The target is an N-acetyltransferase from Acinetobacter, with this sequence: MKEKSMEVQHYENDQRGAFIIPENGERLGELTYVWQGEDKFAIDHTWVSPAARGRGVARELLDAAVAYAREKQVKIIPVCSYVATMFQREKSFADVAV

The starting nanobody, numbered sequentially along its chain, is: EVQLAESGGGLVEPGGSLRLSCAASGRTSSIYAMGWGRQAPGKQRELVATISRYDLIYYVDSVKGRFTISRDNAKNTVYLQMNSLKPEDTAVYYCNAAYYNDSGDVVQSWGQGTQVTVSS

All structures and shifts in binding here are computed, and none has been checked by measurement.

If only better binding counts, does Tyr100→Arg + Gln108→Glu qualify? Both sit in the nanobody's CDR3 loop, where Tyr100 hydrogen-bonds to the target's His45 and Gln108 touches its Glu26 and Arg27. The variant doesn't qualify: predicted binding falls sharply. Arg100 only grazes His45, and Glu108 pairs with Arg27 but lies near the like-charged Glu26. The binder's Tyr32 and Trp110 also lose hydrogen bonds, so the damage may be spread out.

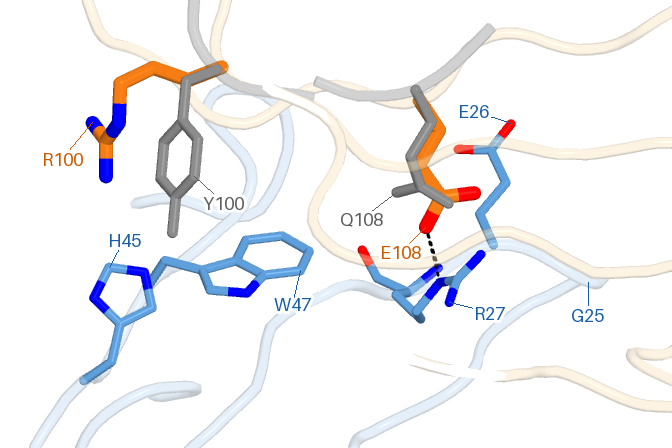
Gln108→Glu and Tyr100→Arg by the target's Glu26, Arg27 and His45, with old side chains gray, new ones orange and target residues blue. Here and below, any dashes link polar atoms that lie close in one sampled model; the description keeps to bonds found in a majority of the models.

What does Tyr54→Lys + Ile57→Phe + Tyr58→Thr + Tyr100→Trp do to affinity? The first three, in CDR2, touch the target's Arg16, Tyr11 and Ile20, while Tyr100 meets its His45. Predicted affinity plunges, and no reliable complex emerges. A positive lysine beside Arg16 is one suspect among four.

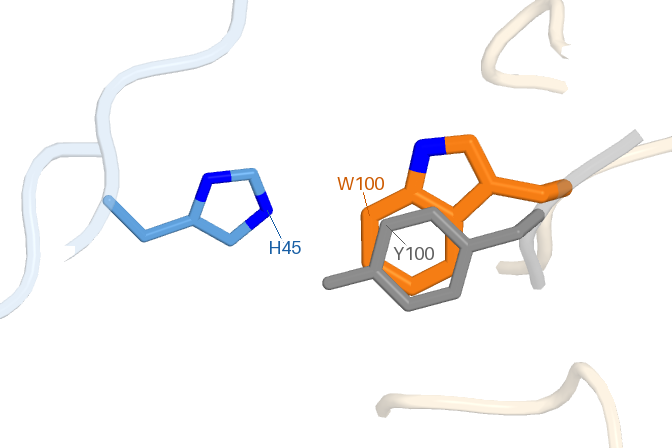
Tyr100→Trp, overlaid on the earlier pose, by the target's His45.

Is Tyr32→Gly + Leu56→Phe a good idea? Tyr32, in CDR1, hydrogen-bonds to the target's Glu30, and Leu56 nestles against its Tyr11, Glu12, Gly17 and Ala18. It is a bad idea: predicted binding drops steeply, leaving the pose uncertain. Glycine has no side chain to bond with, and phenylalanine may crowd the leucine's niche.

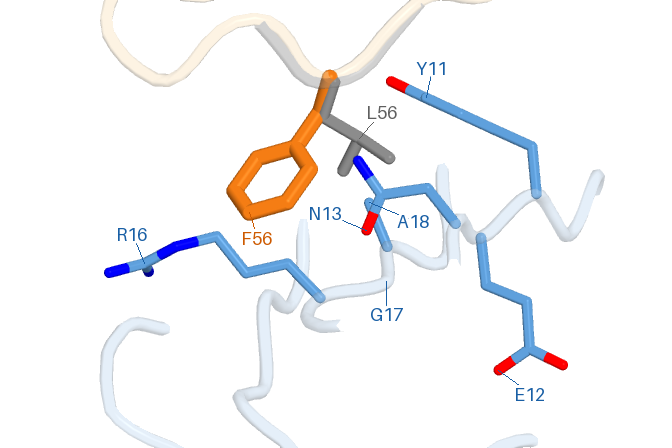
Leu56→Phe, overlaid on the earlier pose, by the target's Tyr11, Gly17 and Ala18.

What happens with Tyr54→Arg + Tyr58→Asn? Tyr54 rests on the target's Arg16, and Tyr58 on its Tyr11 and Ile20. Predicted binding decreases greatly, with no dependable pose. Arginine probably repels Arg16, and asparagine offers less surface than a ring.

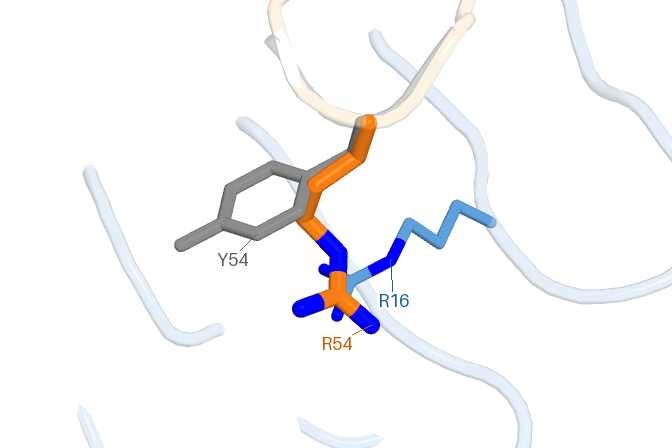
Tyr54→Arg, overlaid on the earlier pose, by the target's Arg16.

Does Asp105→Pro + Gln108→Arg qualify as an improvement? Asp105 forms a salt bridge with the target's Arg53, and Gln108 bonds to its Arg27 backbone. No: predicted binding is far weaker, and the model cannot settle on a complex. Proline may distort CDR3, or the new arginine may repel Arg27.

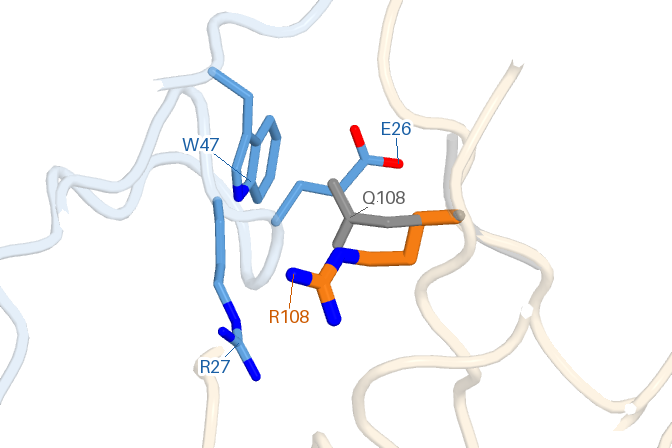
Gln108→Arg, overlaid on the earlier pose, by the target's Glu26 and Arg27.

How does Tyr32→Met + Tyr54→Leu + Asp55→Gly + Asp105→Met affect affinity? In order, the old residues meet the target's Glu30, Arg16, Asn13 (faintly) and Arg53. It lowers predicted affinity greatly, and the placement is unreliable. Removing so many polar groups together may be the cause.

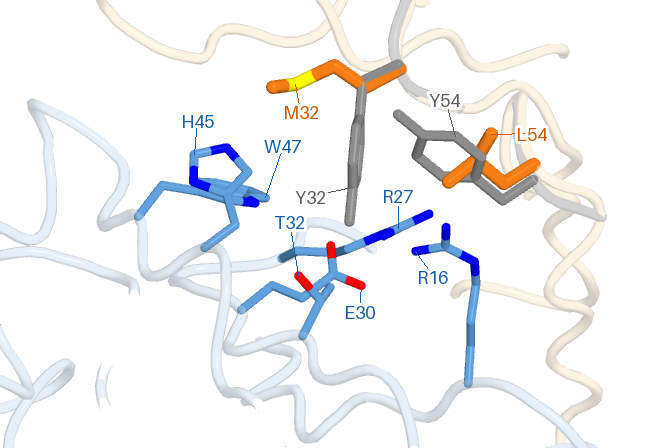
Tyr32→Met and Tyr54→Leu, overlaid on the earlier pose, by the target's Glu30 and Arg16.

Good idea or bad: Tyr54→His + Tyr58→Phe? These tyrosines cover the target's Arg16, Tyr11 and Ile20. Neither, really: predicted binding holds steady, and the starting design stays. His54 still rests on Arg16 and Phe58 on Tyr11, though the Ile20 contact goes. Flat rings seem adequate stand-ins here.

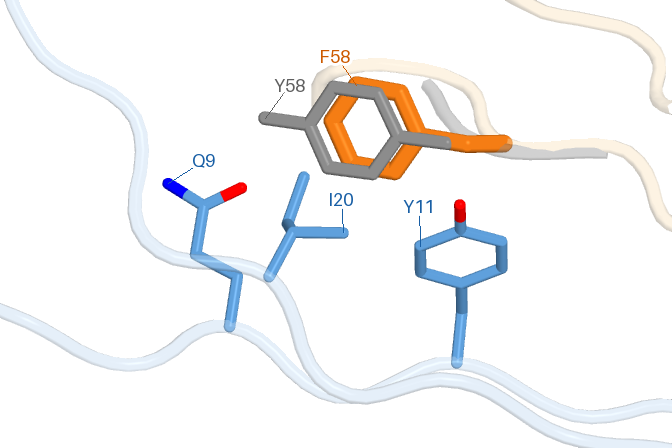
Tyr58→Phe by the target's Gln9, Tyr11 and Ile20.

Suppose we introduce Tyr32→Gln + Ala33→Ser + Leu56→Thr + Tyr58→Arg: what follows? Tyr32 holds the target's Glu30, Ala33 brushes its Arg27, and the other two lie against its Tyr11. Predicted binding decreases heavily, with no trustworthy pose. Trading rings and a leucine for polar side chains probably costs packing.

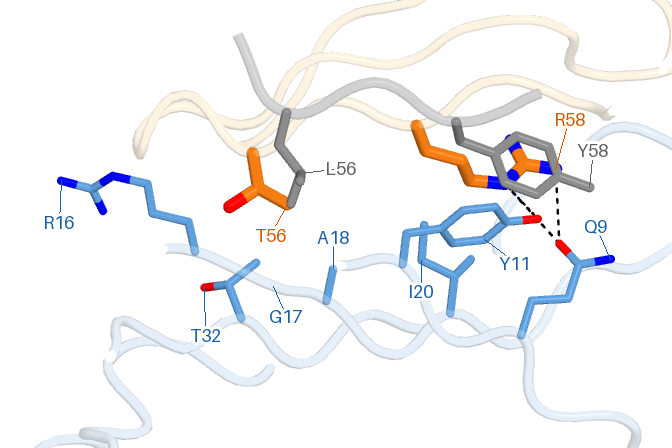
Leu56→Thr and Tyr58→Arg by the target's Tyr11, Gly17 and Ile20.

Would Tyr32→His + Ala33→Val + Thr50→Asn + Asp105→Lys make the cut? Tyr32 bonds to the target's Glu30, Ala33 and Thr50 skim its Arg27, and Asp105 pairs with its Arg53. It wouldn't: predicted binding is flat. His32 keeps the Glu30 bond, and Val33 and Asn50 engage Arg27, but Lys105 faces the positive Arg53. Gains and losses may cancel.

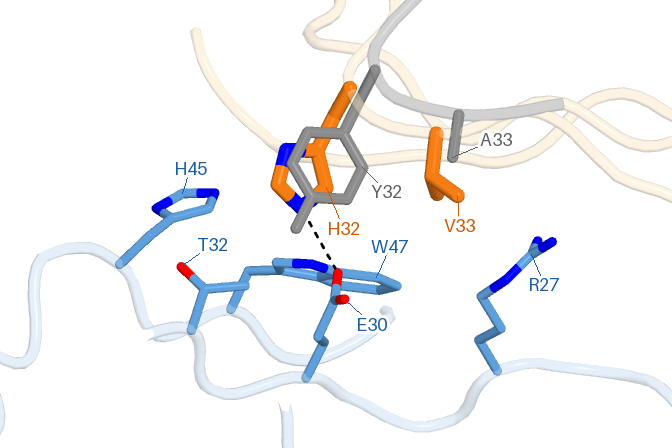
Tyr32→His and Ala33→Val by the target's Glu30 and Arg27.

What does Asn96→Gln + Tyr100→Arg do to affinity? Asn96 has no lasting contact, while Tyr100 bonds to the target's His45. It raises predicted affinity, making this the best design so far. The longer Gln96 hydrogen-bonds to the target's Gly25 backbone and Arg27, and Arg100 keeps the His45 bond. Glutamine's reach plausibly helps, though neither change is tried alone.

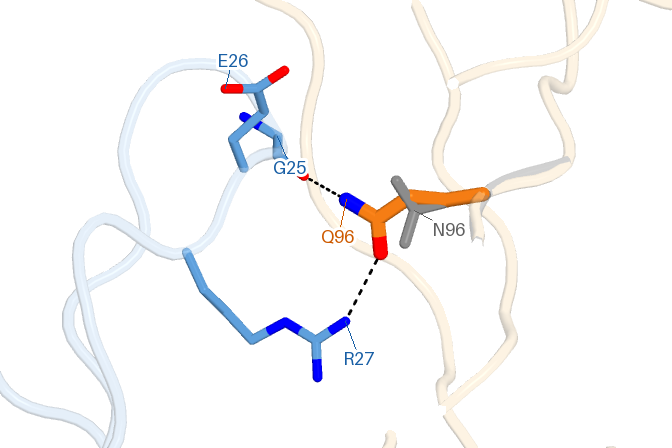
Asn96→Gln by the target's Gly25 and Arg27.

Is Tyr32→Asn + Asp55→Asn + Leu56→Met + Ala98→Tyr good for binding? Tyr32 now touches the target's Glu30, His45 and Trp47, and Leu56 its patch around Tyr11 and Gly17. Asp55 and Ala98 just brush its Asn13 and Arg27. It is bad: predicted binding collapses, with no clear pose. Disturbing two broad contacts at once is a likely reason.

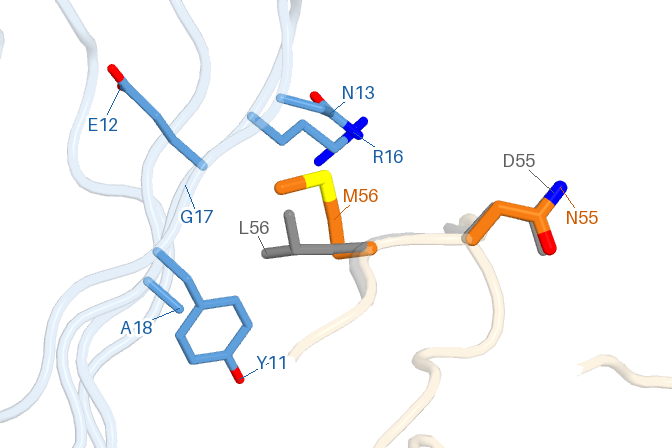
Leu56→Met and Asp55→Asn, overlaid on the earlier pose, by the target's Tyr11, Asn13 and Gly17.

What happens with Tyr54→His + Leu56→Tyr + Tyr58→Phe + Arg100→Ser? The first three span the target's Gln9, Tyr11 and Arg16, and Arg100 bonds to its His45. Predicted binding decreases sharply, and the pose is doubtful. His54 and Phe58 were tolerated earlier, so suspicion falls on the bulky Tyr56 or the short Ser100.

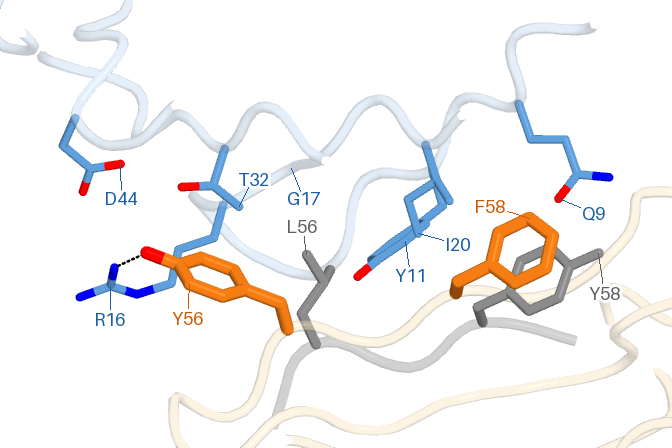
Leu56→Tyr and Tyr58→Phe by the target's Gln9, Tyr11 and Gly17.

Does Tyr32→Phe + Ile57→Tyr earn a place? Tyr32 bonds to the target's Glu30 and leans on its His45 and Trp47, while Ile57 grazes its Tyr11. It doesn't: predicted binding goes far down. Phe32 retains only Trp47, and Tyr57 adds no real contact. The missing hydroxyl probably matters, since histidine, which kept the Glu30 bond, was tolerated.

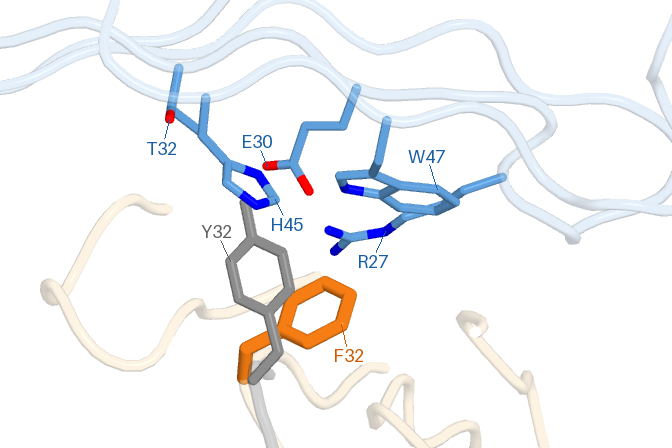
Tyr32→Phe by the target's Glu30, His45 and Trp47.

What does Ser52→Asp + Tyr54→Asp do to affinity? Ser52 makes no stable contact, and Tyr54 rests on the target's Arg16. It raises predicted affinity, and the variant becomes the best design so far. Both aspartates form salt bridges with Arg16, apparently outweighing the loss of Asp105's bridge to the target's Arg53. This fits the poor showing of variants with a positive residue at binder position 54.

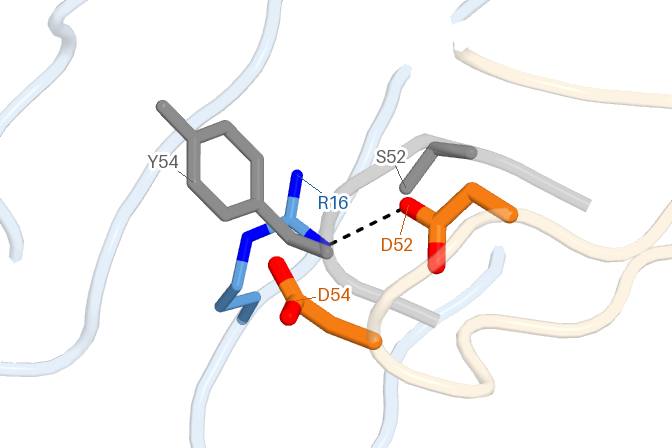
Tyr54→Asp and Ser52→Asp by the target's Arg16.

Good idea or bad: Gln96→Asn + Ala98→Ile + Tyr99→Trp + Arg100→Tyr? Gln96 bonds to the target's Gly25 and Arg27, Ala98 skims that arginine, Tyr99 has no regular partner, and Arg100 bonds to the target's His45. Neither: predicted binding barely moves, so nothing is carried forward. Asn96 loses its bonds, perhaps offset by Ile98 pressing on Arg27 and the binder's Thr50 bonding to it. Tyr100 keeps the His45 bond.

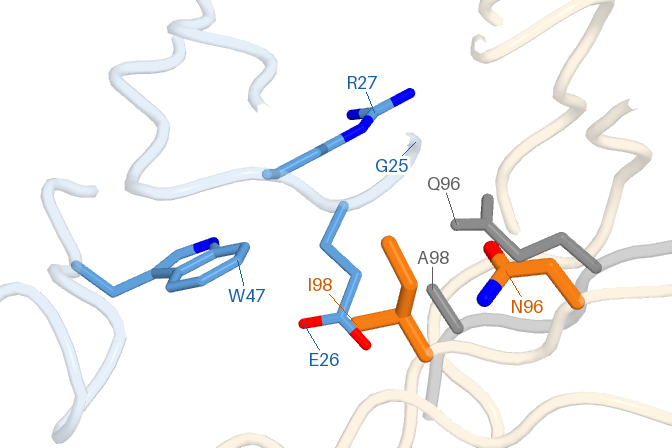
Gln96→Asn and Ala98→Ile by the target's Gly25 and Arg27.

Suppose we make Leu56→Ala + Ala98→Leu: what happens? Leu56 touches the target's Tyr11, Glu12, Asn13, Arg16 and Gly17, while Ala98 hardly reaches its Arg27. Predicted binding decreases drastically, with no credible pose. The similarly sized isoleucine was tolerated at binder position 98, so the gap left by Leu56 is the likelier cause.

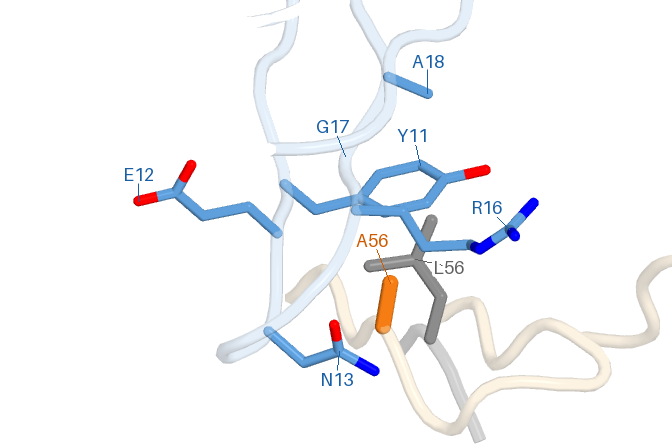
Leu56→Ala by the target's Tyr11, Arg16 and Gly17.

Does Tyr99→Phe + Val106→Ile + Val107→Thr + Gln108→Glu qualify? Tyr99 and Val107 lack lasting contacts, Val106 rests on the target's Trp47, and Gln108 meets its Glu26 and Arg27. It qualifies: predicted binding goes up, and the changes are kept. Ile106 reaches the target's Arg27 and Glu30 as well as Trp47. Glu108 forms a salt bridge with Arg27 despite the nearby Glu26, and Arg100 swaps His45 for a bridge to Glu30. Arg100 and Glu108 fared badly together in the first variant, so their value seems to depend on their surroundings.

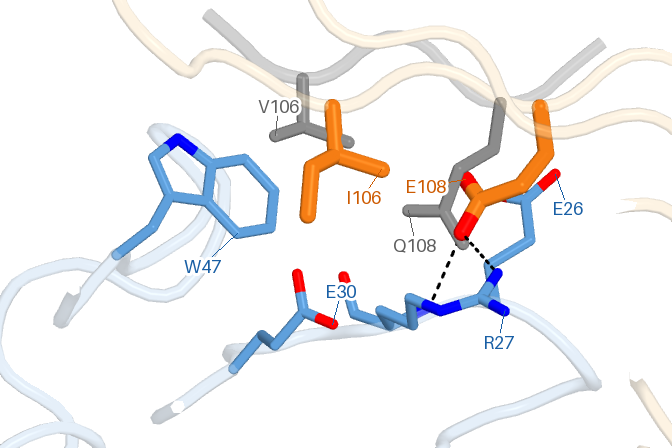
Gln108→Glu and Val106→Ile by the target's Glu26, Arg27, Glu30 and Trp47.

That variant is the best overall, predicted to bind far better than the start, with a confidently modelled interface: EVQLAESGGGLVEPGGSLRLSCAASGRTSSIYAMGWGRQAPGKQRELVATIDRDDLIYYVDSVKGRFTISRDNAKNTVYLQMNSLKPEDTAVYYCQAAFRNDSGDITESWGQGTQVTVSS

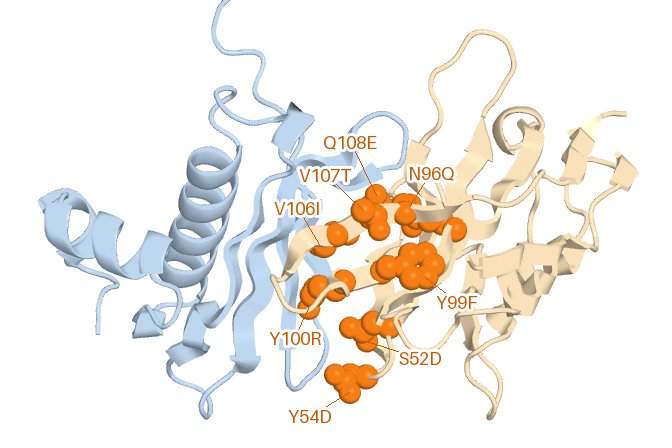
The final complex, with the target pale blue, the binder pale orange and changed side chains as orange spheres.

The predictions favor a binder that answers the target's two central arginines: aspartates at 52 and 54 for Arg16, and Gln96 with Glu108 for Arg27, the glutamate only in the right company. For the target's Glu30, they favor a hydrogen-bonding ring at binder position 32, supported by Arg100. Packing comes from Leu56 and an aromatic residue at 58 against the target's Tyr11, and from Ile106 against its Trp47. The unchanged framework residues Arg45, Leu47 and Trp110 hold the target's stretch from Asn24 to Glu26.

They disfavor positive charge facing Arg16, any tested replacement for Leu56, and losing the ring at 58 or the ring or hydrogen bond at 32. Every variant combines several changes, so these preferences remain inferences.